# A helical minibinder on the loops of a Rieske domain

The surface this binder covers belongs to a Rieske 2Fe-2S domain-containing protein from Actinomycetota. Loops present a hydrophobic patch of phenylalanine, leucine, valine, proline and methionine, alongside an aspartate and a glutamine. Neighbouring strands add a tryptophan and a glutamate. Every structure and binding effect described here is computed rather than measured.

Target: MEAAGTFTAVVATAELRPGFLTTHWVEDRELIVATTTDGFHVYDATCPHSDFQLVSGRLPRGCLVECPMHGARFDAATGEVVKGPAKDPLDPIESRVIDGTLEVLVDWI

Starting binder: GVSEKEALNILDKLLDIVVEEYPEVSKEEFKNFILKENYKKIIEFIIMNYEDAVKYIEGEEISEEARERIELFLRWLEQRIKNFIRKQQ

The 89-residue binder meets this surface with helix 2 (contacts at positions 41 to 48) and helix 3 (72 to 86). All mutations are in the binder, and each mutant is compared with its parent, the best design so far.

## Leucine 72 to isoleucine, arginine 80 to aspartate

Leu72 rests on target Pro68, while Arg80 forms a salt bridge with target Glu30 and touches Gln53. The mutant is predicted to bind far more loosely and has no reliable placement. An aspartate facing a glutamate suggests repulsion, but this pair cannot separate the mutations.

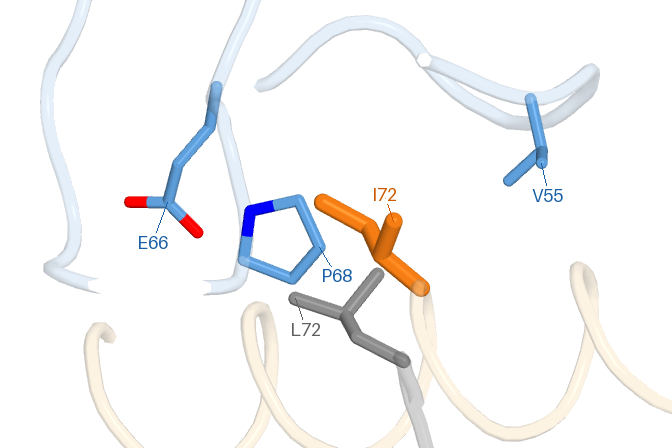
Leucine 72 (gray) to isoleucine (orange), with target Val55, Glu66 and Pro68 in blue. Dashes in these pictures mark polar contacts in a single prediction; the text follows the consensus of the predictions, so the two can differ.

## Phenylalanine 73 to leucine, arginine 86 to proline

Phe73 touches target Phe52, and Arg86 lies on target Trp25 while pairing with Asp28. This mutant's computed binding is much weaker than the parent's, with no clear bound arrangement. Lost aromatic contact, a lost charge pair or proline's disruption of the helix could each contribute.

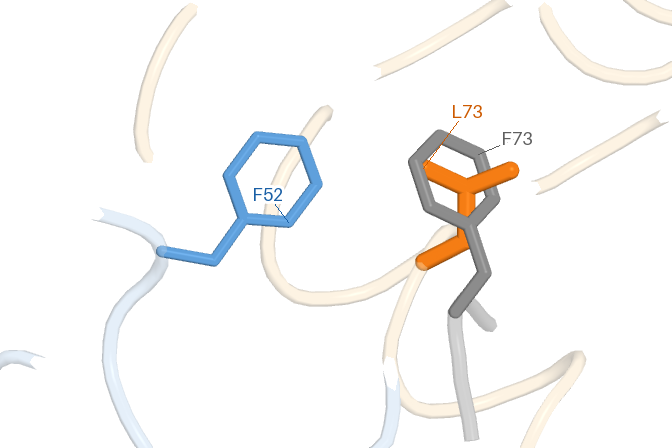
Phenylalanine 73 to leucine, with target Phe52.

## Lysine 41 to asparagine, tryptophan 76 to valine

Lys41 touches target Asp51 and Phe52, hydrogen-bonding to the aspartate's backbone. Trp76 covers target Phe52, Gln53 and Val55, hydrogen-bonding to the glutamine. For predicted binding, the pair is severely detrimental. No dependable complex emerges, perhaps because the shorter side chains cannot reach these partners.

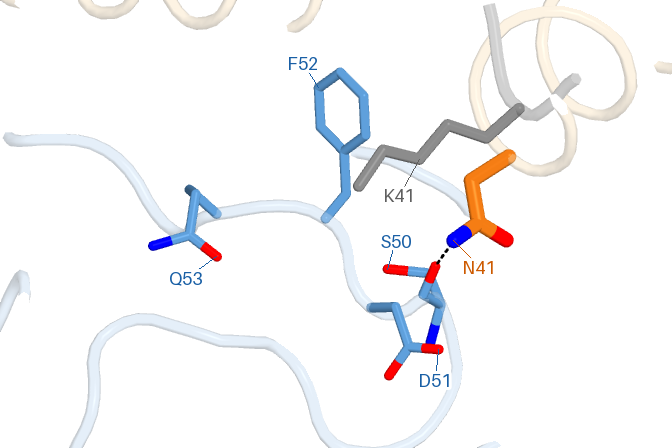
Lysine 41 to asparagine, with target Asp51, Phe52 and Gln53.

## Phenylalanines 45 and 73 to leucine

Phe45 contacts target Met69, and Phe73 contacts target Phe52. The prediction is a looser complex than the parent's. Leu45 reaches both target residues, but Leu73 makes no steady contact. Hydrogen bonds to target Asp51 and Gln53 give way to others with Ser50 and His70, suggesting that smaller side chains seat the helices differently.

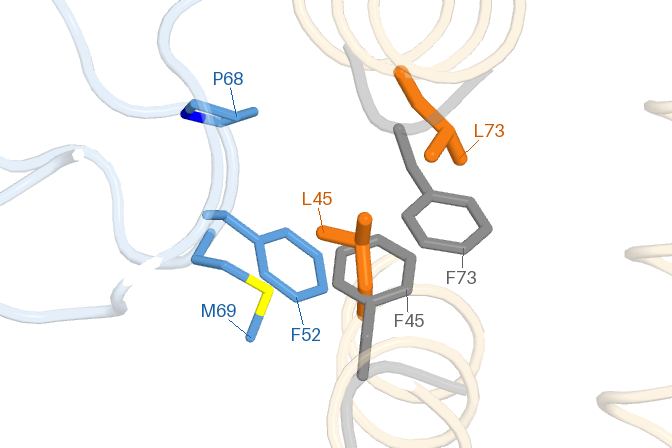
Phenylalanines 45 and 73 to leucine, with target Phe52, Pro68 and Met69.

## Asparagine 9 to glutamate

Asn9, in helix 1, has no lasting contact with the target. Modelled binding is on par with that of the parent, which is kept. Glu9 also stays clear of the target, presumably why its charge matters little.

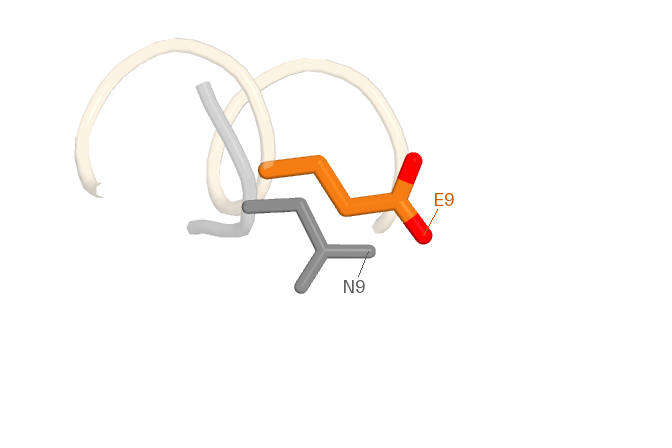
Asparagine 9 to glutamate, with no target residue near enough to draw.

## Phenylalanine 45 to valine, tryptophan 76 to phenylalanine

Phe45 meets target Met69, while Trp76 spans target Phe52, Gln53 and Val55. Together the mutations greatly harm predicted binding, and the binder's position becomes uncertain. Both remove hydrophobic surface, and phenylalanine lacks tryptophan's hydrogen-bond donor; either loss may matter.

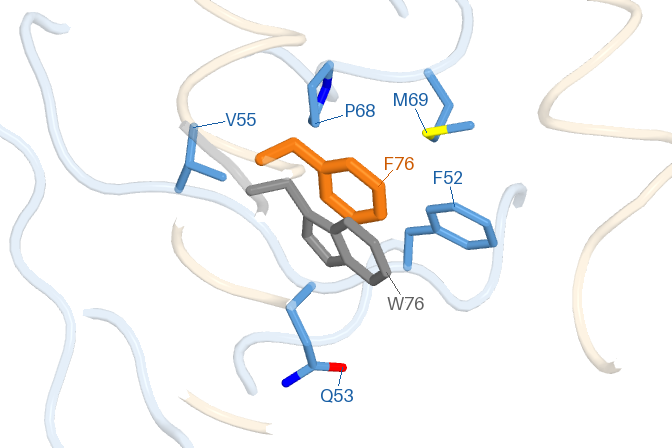
Tryptophan 76 to phenylalanine, with target Phe52, Gln53 and Val55.

## Tryptophan 76 to phenylalanine, asparagine 83 to leucine

Trp76 hydrogen-bonds to target Gln53, and Asn83 touches target Trp25. Far looser binding is expected, with no trustworthy geometry. Suspicion falls on Phe76, shared with the previous mutant, though neither mutant isolates it.

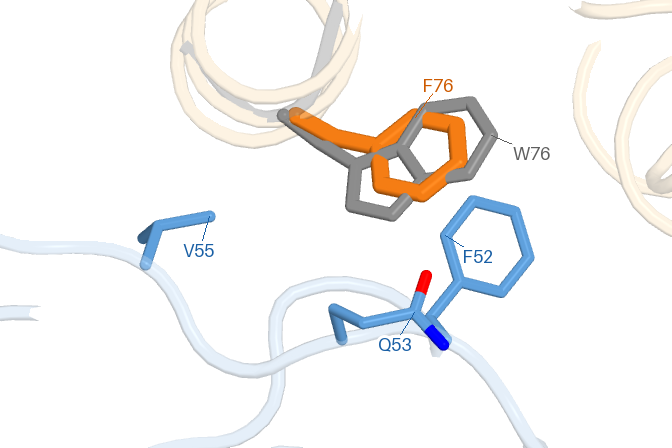
Tryptophan 76 to phenylalanine, overlaid on the parent's pose, with target Phe52, Gln53 and Val55.

## Leucine 72 to isoleucine

Leu72, which touches target Pro68, now changes alone. Computed binding is stronger, and this mutant becomes the parent. Ile72 keeps the proline contact, while binder Met48 leaves target His70, so the contacts do not explain the gain. The result does point to Asp80 as the first mutant's liability.

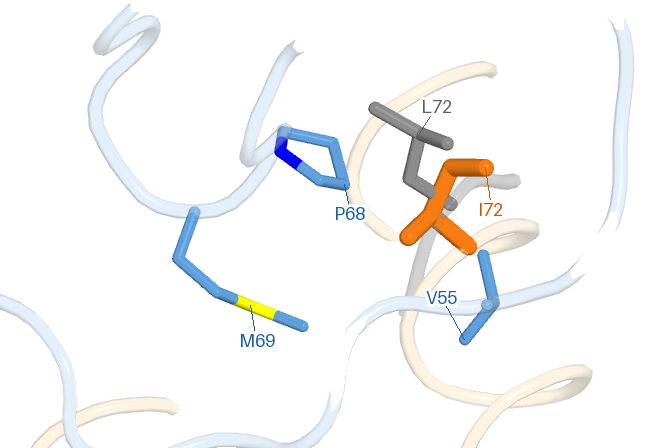
Leucine 72 to isoleucine, with target Val55, Pro68 and Met69.

## Lysine 41 to glutamate, isoleucine 72 to leucine

In this parent Lys41 also forms a salt bridge with target Asp51, and Ile72 touches target Pro68. The pair is strongly detrimental to predicted binding. Leu72 touches target Val55 and Pro68, while Glu41 puts a negative charge beside target Asp51. Repulsion probably compounds the reversal of the preceding gain.

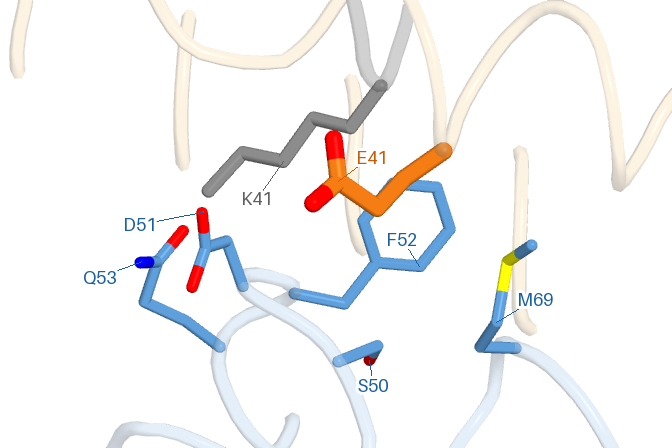
Lysine 41 to glutamate, with target Asp51, Phe52 and Met69.

## Tryptophan 76 to tyrosine

Trp76 lies across target Phe52, Gln53 and Val55. With tyrosine there, the predicted hold is far looser and no placement is convincing. Tyrosine is aromatic and can donate a hydrogen bond, so the site seems to need the indole's particular size and donor position.

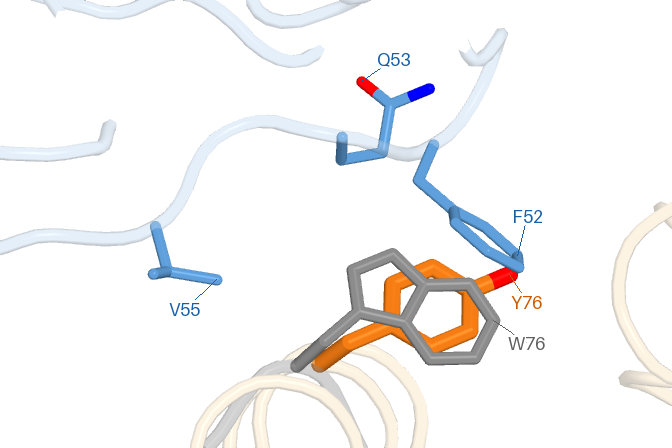
Tryptophan 76 to tyrosine, with target Phe52, Gln53 and Val55.

## Arginine 80 to histidine, arginine 86 to glutamine

Arg80 and Arg86 pair with target Glu30 and Asp28, respectively. This mutant's modelled binding is much weaker, and its bound structure is unresolved. Histidine is short and mostly uncharged, and glutamine is neutral, so losing one or both salt bridges is a plausible cause.

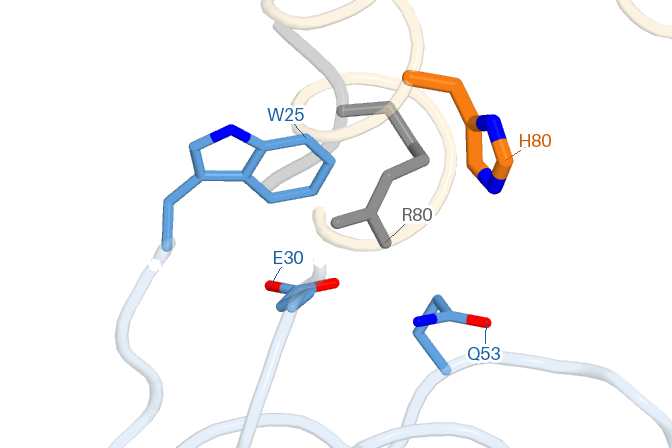
Arginine 80 to histidine, with target Trp25, Glu30 and Gln53.

## Phenylalanine 73 to arginine, arginine 75 to glutamine

Phe73 sits against target Phe52, and Arg75 against target Val55. For computed binding the pair is very damaging, leaving no reliable contacts to inspect. Burying arginine's charge against the hydrophobic patch is probably costly, though Gln75 may contribute.

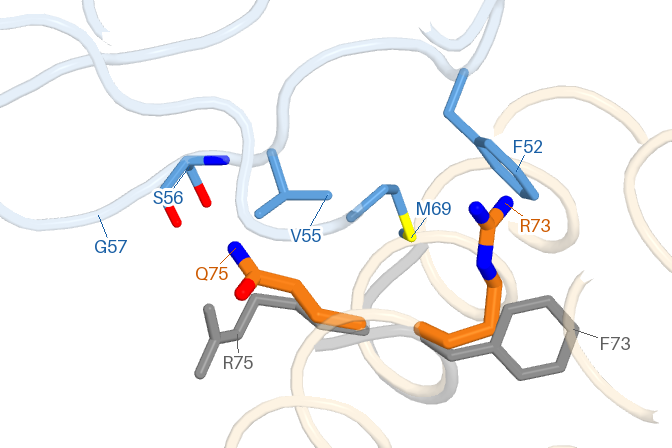
Phenylalanine 73 to arginine and arginine 75 to glutamine, overlaid on the parent's pose, with target Phe52, Val55 and Met69.

## Lysine 41 to glutamate, asparagine 83 to aspartate

Lys41 pairs with target Asp51, and Asn83 leans on target Trp25. The mutant is predicted to bind more loosely. Asp83 retains its contact, but Glu41 again faces a like charge. New hydrogen bonds from binder Asn38 and Glu44, to target Asp51's backbone and His70, may partly offset the repulsion.

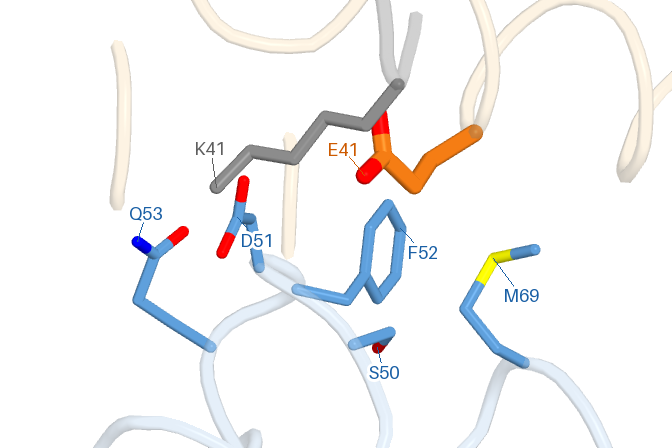
Lysine 41 to glutamate, with target Ser50, Asp51 and Phe52.

## Isoleucine 72 to phenylalanine, arginine 86 to glutamine

Ile72 touches only target Pro68, while Arg86 engages target Trp25 and Asp28. Here modelled binding is stronger than the parent's, and both mutations are carried forward.

Phe72 reaches target Phe52, Leu54, Val55, Pro68 and Met69, and binder Arg69 and Phe73 now meet that methionine too. Gln86 leaves the interface, and binder Gln79 trades hydrogen bonds with the target's backbone for one with its Thr23. The ring bridging the hydrophobic loops probably outweighs the losses, although it is not tested alone.

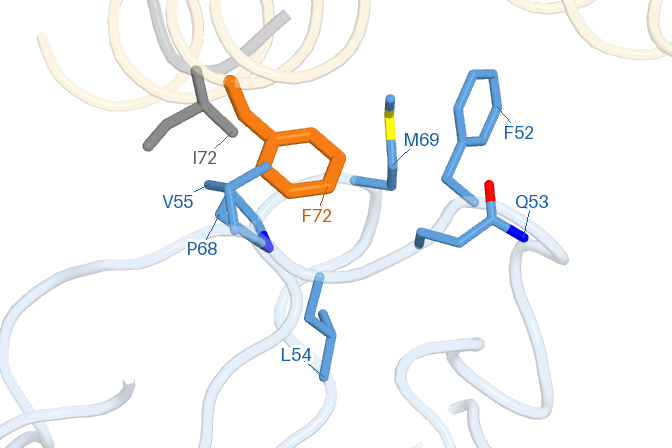
Isoleucine 72 to phenylalanine, with target Phe52, Leu54, Val55, Pro68 and Met69.

## Lysine 41 to glycine, phenylalanine 72 to leucine

Lys41 holds target Asp51, and Phe72 spans the hydrophobic patch. Replacing both is highly detrimental to expected binding. The binder shifts, Gly41 only grazes target Phe52 and Met69, and Leu72 keeps just target Val55 and Pro68. Lost charge pairing and poorer filling may both count.

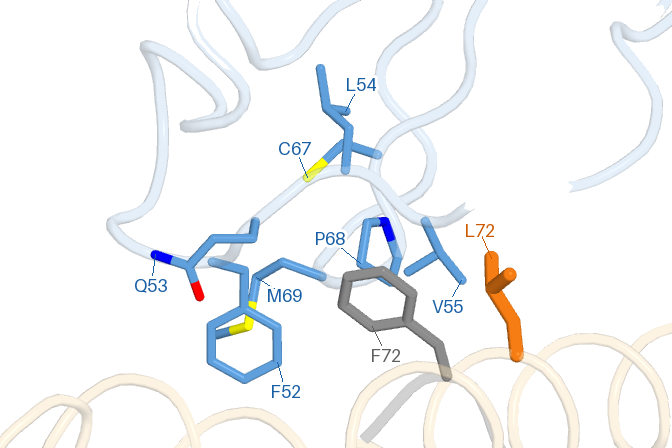
Phenylalanine 72 to leucine, with target Phe52, Val55, Pro68 and Met69.

## Lysine 41 to glutamate

Lys41, the partner of target Asp51, changes alone. The prediction is far looser binding, without a well-defined complex. The glutamate is therefore enough to do the damage, most likely by turning attraction into repulsion.

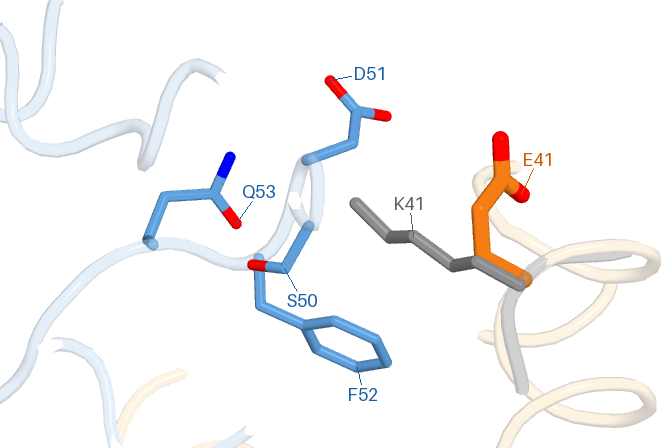
Lysine 41 to glutamate, overlaid on the parent's pose, with target Asp51 and Phe52.

## Tryptophan 76 to serine

Trp76 now covers target Phe52 and Gln53, still hydrogen-bonding to the latter. The serine mutant's computed binding is much weaker, and it cannot be placed reliably. Serine is presumably too small to supply either interaction.

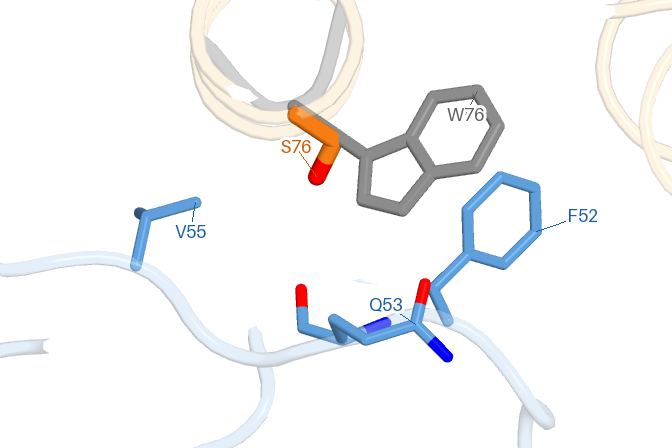
Tryptophan 76 to serine, overlaid on the parent's pose, with target Phe52, Gln53 and Val55.

## Arginine 69 to lysine, glutamine 79 to threonine

On helix 3, Arg69 touches target Met69, while Gln79 hydrogen-bonds to target Thr23 and Glu30 and contacts Val55. For predicted binding the pair is beneficial, and the mutant becomes the parent. Lys69 keeps the methionine contact, whereas Thr79 merely brushes target Glu30 and Val55. These contacts leave the improvement unexplained.

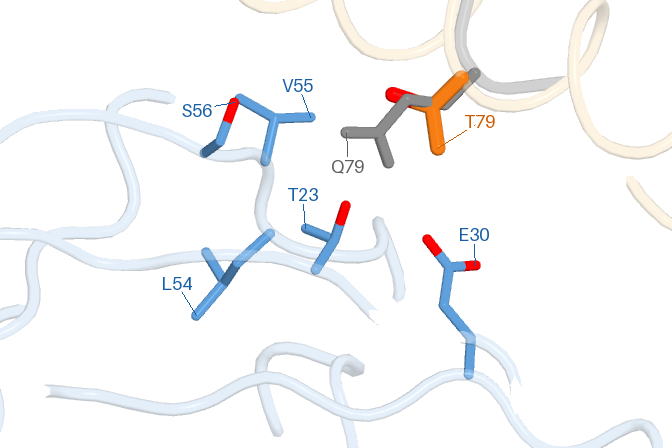
Glutamine 79 to threonine, with target Thr23, Glu30 and Val55.

## Phenylalanine 72 to leucine, asparagine 83 to tryptophan

Phe72 bridges the hydrophobic loops, and Asn83 touches target Trp25. A far looser complex is predicted. Trp83 keeps the same partner, but Leu72 reaches only target Pro68, and binder Phe73 loses target Met69. The missing ring at 72 is the likelier cause, though Trp83 cannot be cleared.

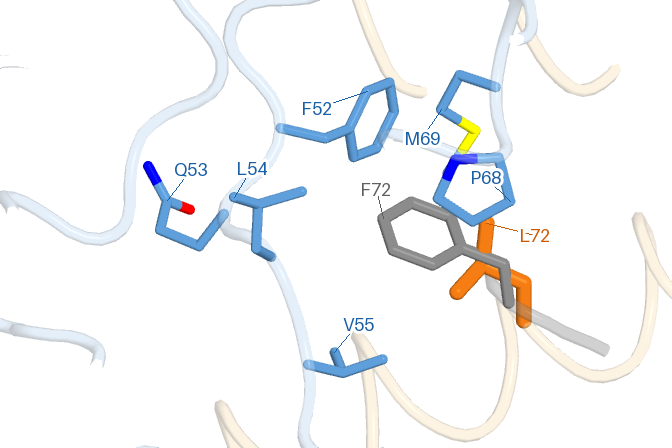
Phenylalanine 72 to leucine, with target Phe52, Leu54, Val55, Pro68 and Met69.

## The resulting design

The best design carries arginine 69 to lysine, leucine 72 to phenylalanine, glutamine 79 to threonine and arginine 86 to glutamine. It is predicted to bind far better than the starting binder, through a confidently modelled interface.

Final binder: GVSEKEALNILDKLLDIVVEEYPEVSKEEFKNFILKENYKKIIEFIIMNYEDAVKYIEGEEISEEAREKIEFFLRWLETRIKNFIQKQQ

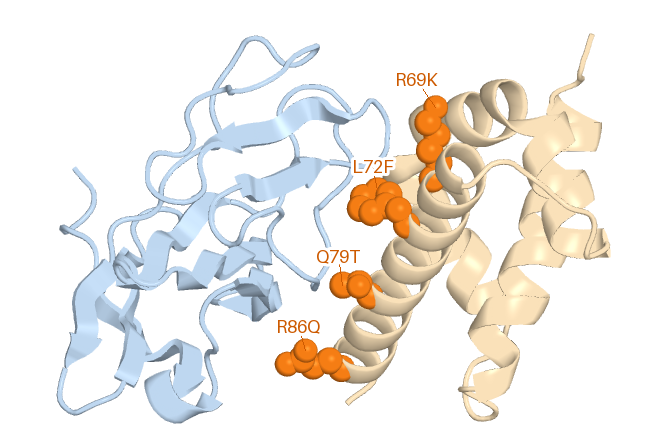
The final complex, with the target pale blue, the binder pale orange and side chains that differ from the start as orange spheres.

## What this target asks of a binder

The predictions favor an aromatic centre. On the binder, phenylalanine at 72 spans the hydrophobic loops, Phe45 and Phe73 meet target Phe52 and Met69, and tryptophan at 76 covers target Phe52 while hydrogen-bonding to Gln53. The case for Trp76 includes single mutations; that for the phenylalanines rests on paired ones.

Around this centre they favor long, positive side chains: Lys41 opposite target Asp51 and Arg80 opposite target Glu30. Binder Lys69, Arg75 and Asn83 add outlying contacts, whereas the salt bridge from 86 and the hydrogen bonds from 79 appear dispensable. The predictions disfavor acidic residues at 41 or 80, every tested replacement of Trp76, and combinations that shrink the central rings or put a charge among them.